Tuning a nanobody against an integrase DNA-binding domain-containing protein

The target sequence comes from a Paraglaciecola integrase DNA-binding domain-containing protein: MPENRLKFTLRRLEKLEPVVKRTKFYDTENKGLVLEMFPTGAKFFRTIKRDGSSNRLITVTIGEFPSVTVEMAIKRHCELISEIINGID

The starting binder is a nanobody: EVQLQASGGGFVQPGGSLRLSCAASGATVSDYSVGWFRQAPGKEREFVSAIDGDDPDEHYYADSVKGRFTISRDNSKNTVYLQMNSLRAEDTATYYCAWQRSDSSSPAKTYWGQGTQVTVSS

Residues are numbered sequentially along each chain, not by an antibody scheme. The site centres on the target loop from Pro18 to Arg22, which offers nonpolar side chains and positive charges. The nanobody's framework also covers target Phe38 to Thr40, while CDR3, its third binding loop, reaches the target's N-terminal stretch.

All structures and binding effects here are computed, not measured in a laboratory. Each mutant is built on the template, the best design so far, and replaces it only by improving on it.

Problem: Would the Q100P, S102L mutant bind more weakly than the template, or more strongly?

Solution: More weakly, by prediction. In CDR3, Gln100 hydrogen-bonds to the backbone of target Val20 and Lys21. Proline still touches Val20 but cannot donate such bonds, and Leu102 finds no lasting partner.

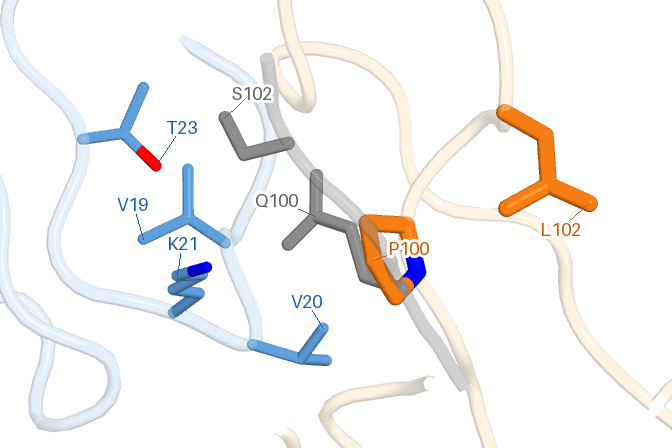
Q100P and S102L near target Val20 and Lys21, with old side chains gray, new ones orange and target residues blue. In every panel, a dashed line is a polar contact in that particular model; the discussion ignores those that don't recur across predictions.

Problem: With S33N and P107L, does the binder become less sticky?

Solution: Yes, it is predicted to. CDR1's Asn33 keeps serine's contacts and CDR3's Leu107 reaches target Phe25, but the binder shifts. Its Asp52 loses a salt bridge to target Arg22, and its Tyr60 leaves target Phe38 and Pro39.

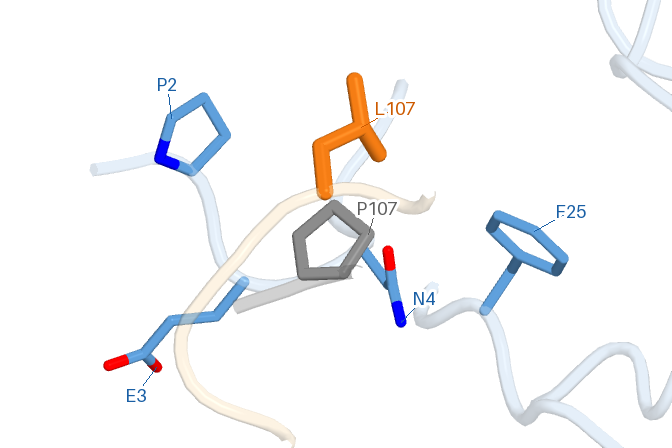
P107L with target Pro2, Glu3, Asn4 and Phe25.

Problem: Tighter or looser binding after Q100A and P107D?

Solution: Looser, as modelled. Alanine cannot replace Gln100's hydrogen bonds, and Asp107 gives up proline's contact with target Pro2 to Asn4. Either CDR3 loss could be responsible.

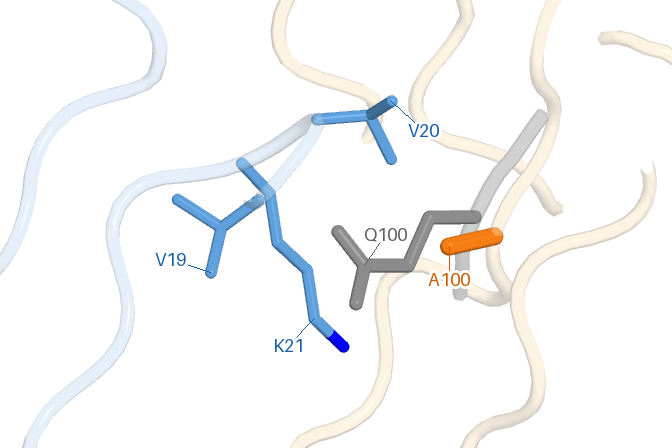
Q100A beside target Val19, Val20 and Lys21.

Problem: How would A50G change the interaction?

Solution: It is expected to weaken it. CDR2's Ala50 rests against target Pro39. Glycine loses that contact and the binder repositions, suggesting that one methyl group helps seat this face.

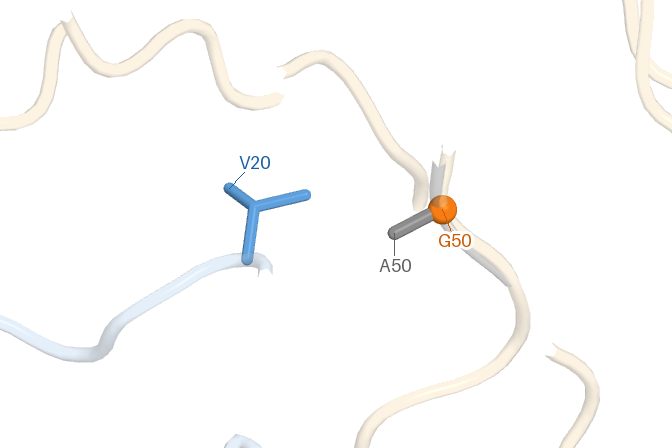
A50G near target Val20, with the old binder laid onto the new pose.

Problem: Would the S33Y mutant bind more weakly or more strongly?

Solution: Far more weakly, the prediction says. Ser33 sits against target Val20 and Lys21, and with tyrosine no reliable complex emerges. There is probably no room for a ring.

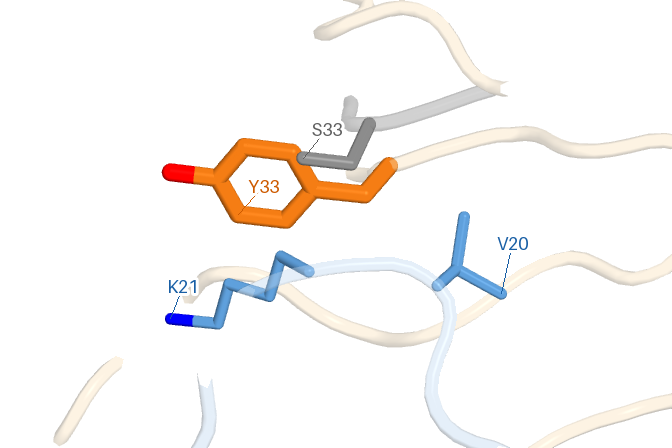
S33Y beside target Val20 and Lys21.

Problem: Do Q100K and S106T make the binder less sticky?

Solution: Yes, much less in the model, which cannot place it reliably. CDR3's Ser106 only grazes target Asn4, so suspicion falls on replacing Gln100's amide with a positive charge near target Lys21, though neither mutation is tested alone.

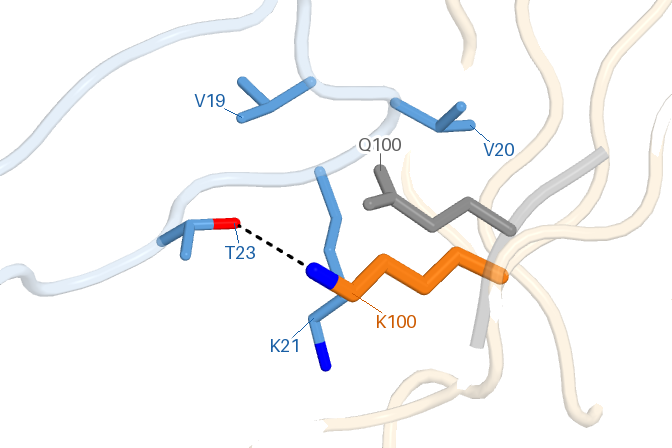
Q100K among target Val19, Val20, Lys21 and Thr23.

Problem: Tighter or looser after D52L and E58D?

Solution: Predicted binding is looser. Both original CDR2 acids form salt bridges with target Arg22. Uncharged Leu52 leans on target Lys21 instead, and the shorter Asp58 apparently cannot reach, so both bridges disappear.

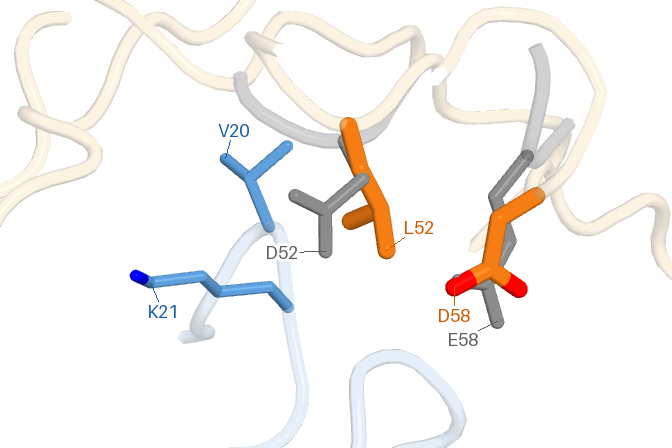
D52L and E58D near target Val20 and Lys21, with the old binder laid onto the new pose.

Problem: How would G35I and D54H change the interaction?

Solution: They are predicted to weaken it greatly, leaving no dependable binding arrangement. Isoleucine adds bulk where CDR1's Gly35 skims target Val20, while histidine removes a CDR2 acid that pairs with target Lys21. Both could hurt.

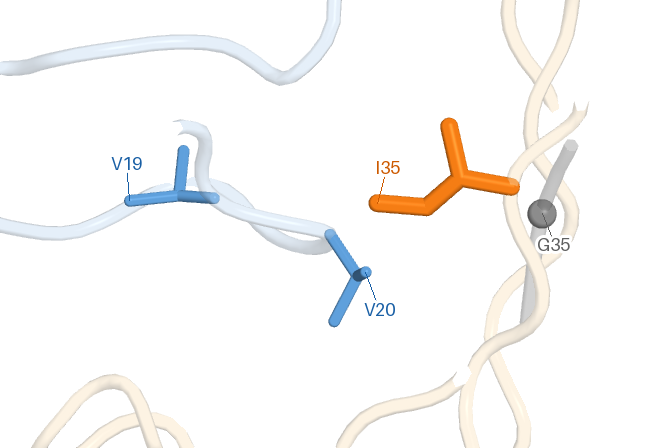
G35I beside target Val19 and Val20.

Problem: Would the S33T, S105G mutant bind more weakly or more strongly?

Solution: More weakly, as computed. Thr33 keeps serine's contacts, and CDR3 position 105 has no stable partner before or after. The binder loses Asp52's salt bridge and part of Tyr60's packing, but the local contacts don't explain why.

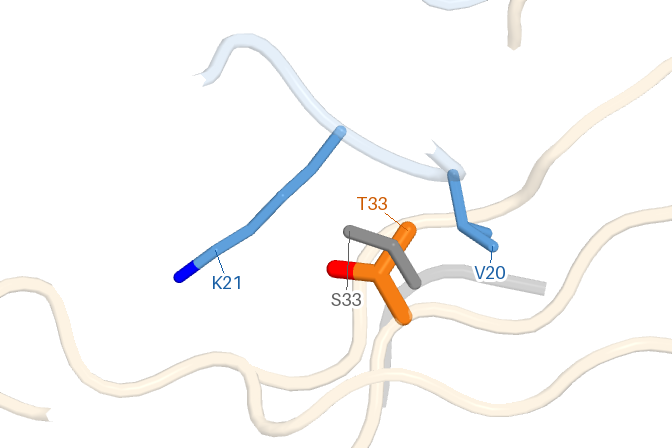
S33T against target Val20 and Lys21.

Problem: With D52E and E58L, does the binder become less sticky?

Solution: No, it is predicted to be about as sticky, so the template stays. Leu58 gives up its salt bridge to target Arg22, while the longer Glu52 keeps its own and adds packing and a hydrogen bond to that arginine's backbone. Gain and loss plausibly cancel.

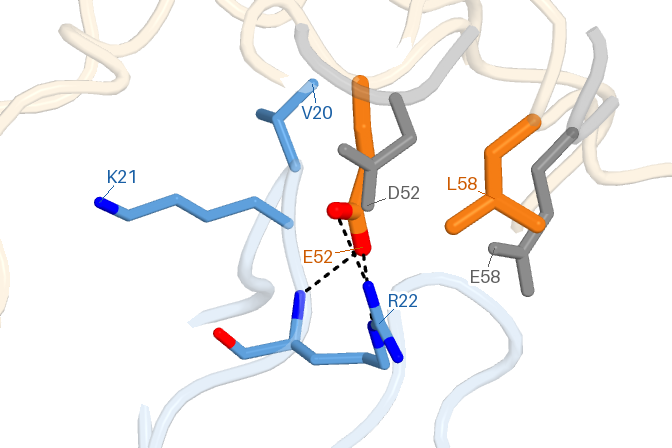
D52E and E58L with target Val20, Lys21 and Arg22.

Problem: Tighter or looser after S102N and S105D?

Solution: Tighter, by prediction, and this mutant becomes the template. Asn102, like serine, just brushes target Lys21. Asp105 gains a backbone hydrogen bond with target Asn4, perhaps the useful change. The improvement comes despite binder Asp52 losing its bridge to target Arg22.

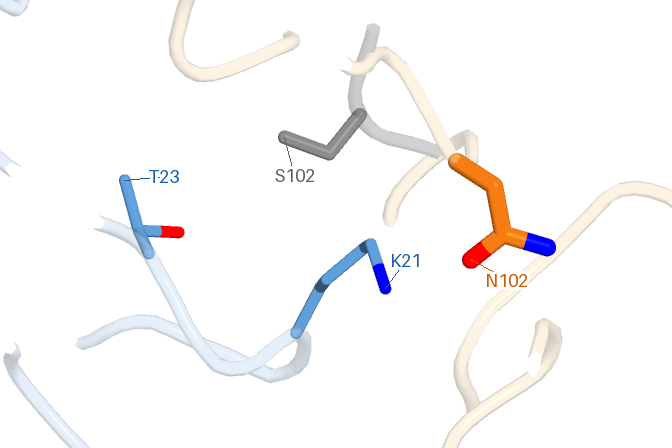
S102N near target Lys21 and Thr23.

Problem: How would S33N and D105V change the interaction?

Solution: They sharply weaken the modelled binding. Val105 loses the bond to target Asn4. Asn33 keeps its neighbours, but as in the earlier S33N mutant the binder moves, here giving up contacts from Phe37, Phe47 and Ala50.

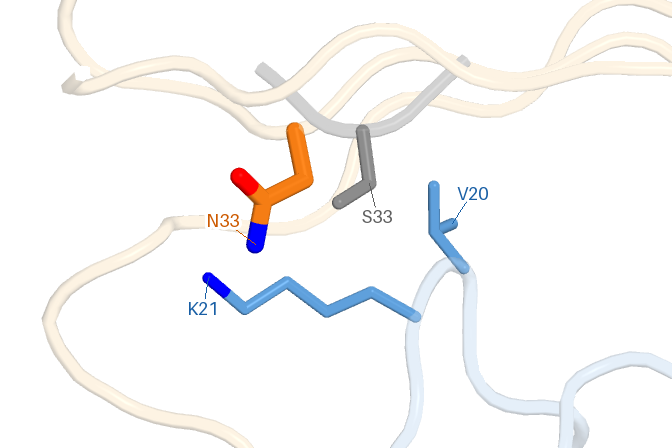
S33N beside target Val20 and Lys21.

Problem: Would the S33Q, A50Y mutant bind more weakly or more strongly?

Solution: Far more weakly in the prediction, with no convincing complex. Ser33 fits against target Val20 and Lys21, and Ala50 against target Pro39. Enlarging both probably holds the surfaces apart.

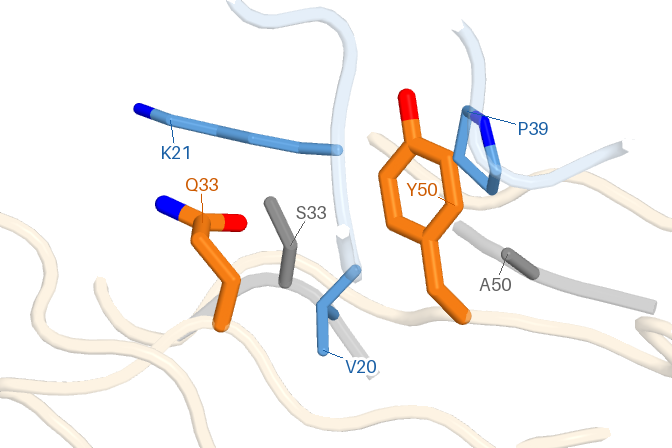
S33Q and A50Y with target Val20, Lys21 and Pro39.

Problem: Do G35F and P107E make the binder less sticky?

Solution: Yes, predicted binding falls steeply and the binder's placement becomes uncertain. Phe35 may crowd target Val20, while Glu107 puts a negative charge where proline lay against target Glu3, inviting repulsion.

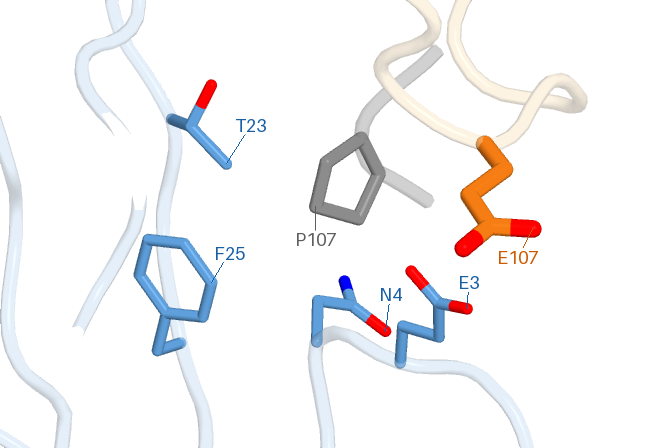
P107E near target Glu3, Asn4 and Phe25, with the mutant laid onto the template's pose.

Problem: Tighter or looser after V34I?

Solution: Tighter, as modelled, and Ile34 joins the template. This CDR1 residue hardly meets target Val20 in either form, so the effect looks indirect. Binder Gln100 gains a hydrogen bond to target Thr23, and Ala108 replaces Asp105 in bonding to target Asn4.

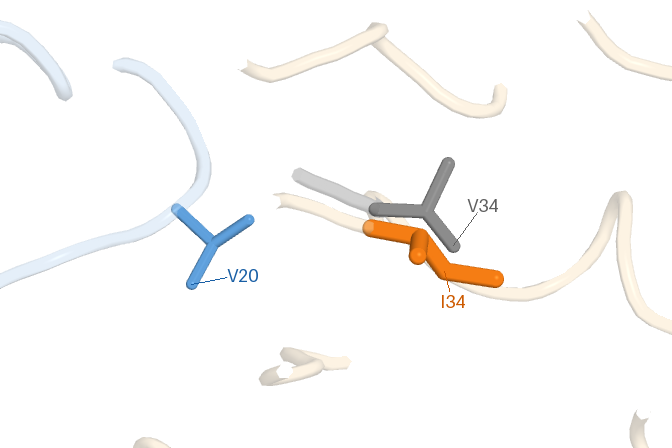
V34I near target Val20.

Problem: How would N102Y change the interaction?

Solution: It is expected to weaken it. Tyrosine lies against target Lys21, which asparagine only grazes, so the contacts don't explain the decline.

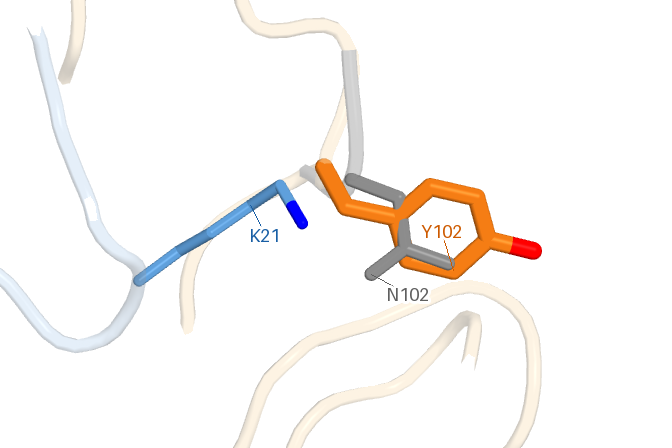
N102Y beside target Lys21.

Problem: Would the A108P mutant bind more weakly or more strongly?

Solution: Probably neither; the predictions are roughly equal, and alanine stays. This CDR3 position trades a backbone hydrogen bond to target Asn4 for packing against Asn4, Thr23 and Phe25. Proline lacks a backbone NH, but its ring seems to compensate.

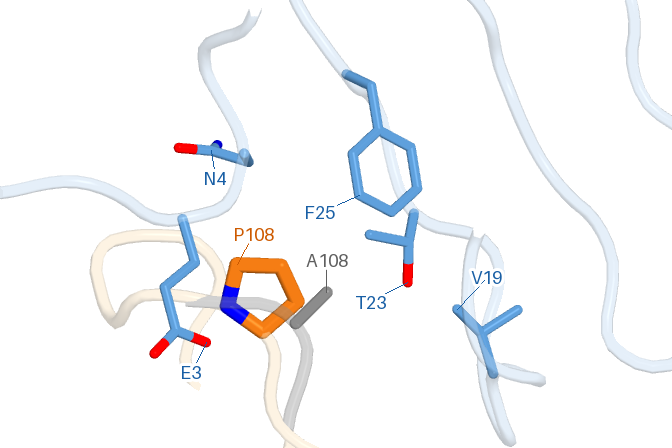
A108P among target Asn4, Thr23 and Phe25.

Problem: With P107S and T110L, does the binder become less sticky?

Solution: No, it is predicted to be stickier, and both CDR3 mutations enter the template. Ser107 hydrogen-bonds to target Glu3, which proline merely rested against. Leu110 swaps threonine's hydrogen bond to the backbone of target Pro18 for nonpolar contact spanning Pro18 and Val20. Each suits its surroundings, so either could contribute.

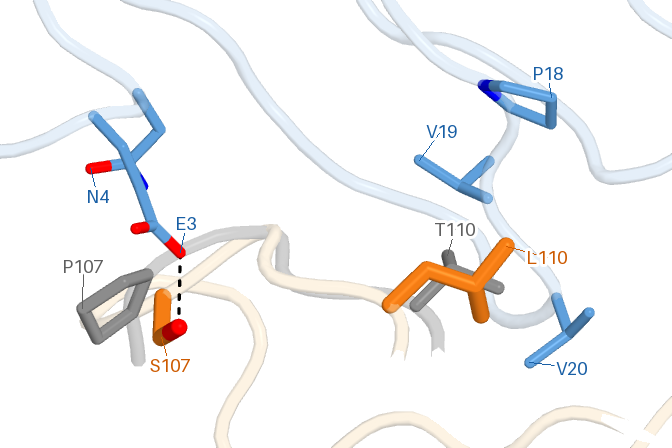
T110L and P107S with target Glu3, Asn4, Pro18 and Val20.

Problem: Tighter or looser after G35T and K109R?

Solution: Much looser, by prediction, with no trustworthy fit. CDR3's Lys109 makes a backbone hydrogen bond with target Glu3, which arginine could in principle keep. Crowding of target Val20 by Thr35 is the likelier, though unproven, cause.

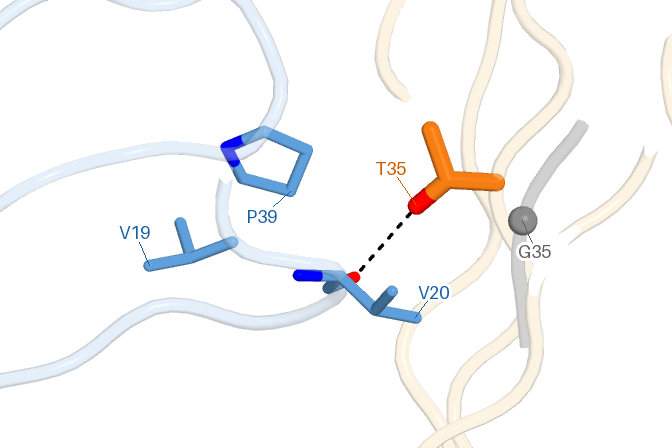
G35T near target Val19, Val20 and Pro39.

The best design carries V34I, S102N, S105D, P107S and T110L. It has a confidently modelled interface and is predicted to bind far better than the start: EVQLQASGGGFVQPGGSLRLSCAASGATVSDYSIGWFRQAPGKEREFVSAIDGDDPDEHYYADSVKGRFTISRDNSKNTVYLQMNSLRAEDTATYYCAWQRNDSDSSAKLYWGQGTQVTVSS

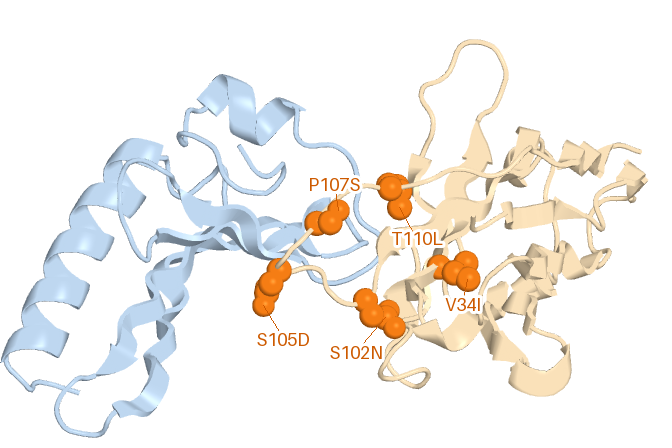
The final complex, with the target pale blue, the binder pale orange and mutated side chains as orange spheres.

So what does this target want? The predictions favor small binder residues facing its Val20 and Pro39: serine at 33, glycine at 35 and alanine at 50. Around them, framework aromatics Phe37, Phe47 and Tyr60 cover the target's Pro18 and its Phe38 to Thr40 stretch, while Gln100 supplies an amide to bond with the target backbone. Acidic CDR2 side chains suit target Lys21 and Arg22, though the pairings can vary: Asp52 and Asp54 both end up on the lysine.

The predictions also favor isoleucine at 34 and a CDR3 that hydrogen-bonds along target Glu3 and Asn4, with Asp105 and Ser107 taking part and nonpolar Leu110 covering target Pro18 and Val20. They argue against enlarging Ser33, trimming Ala50 or putting tyrosine at 102. On the less direct evidence of paired mutations, they also discourage bulk at 35 or 50, acids at 107, and replacing Gln100.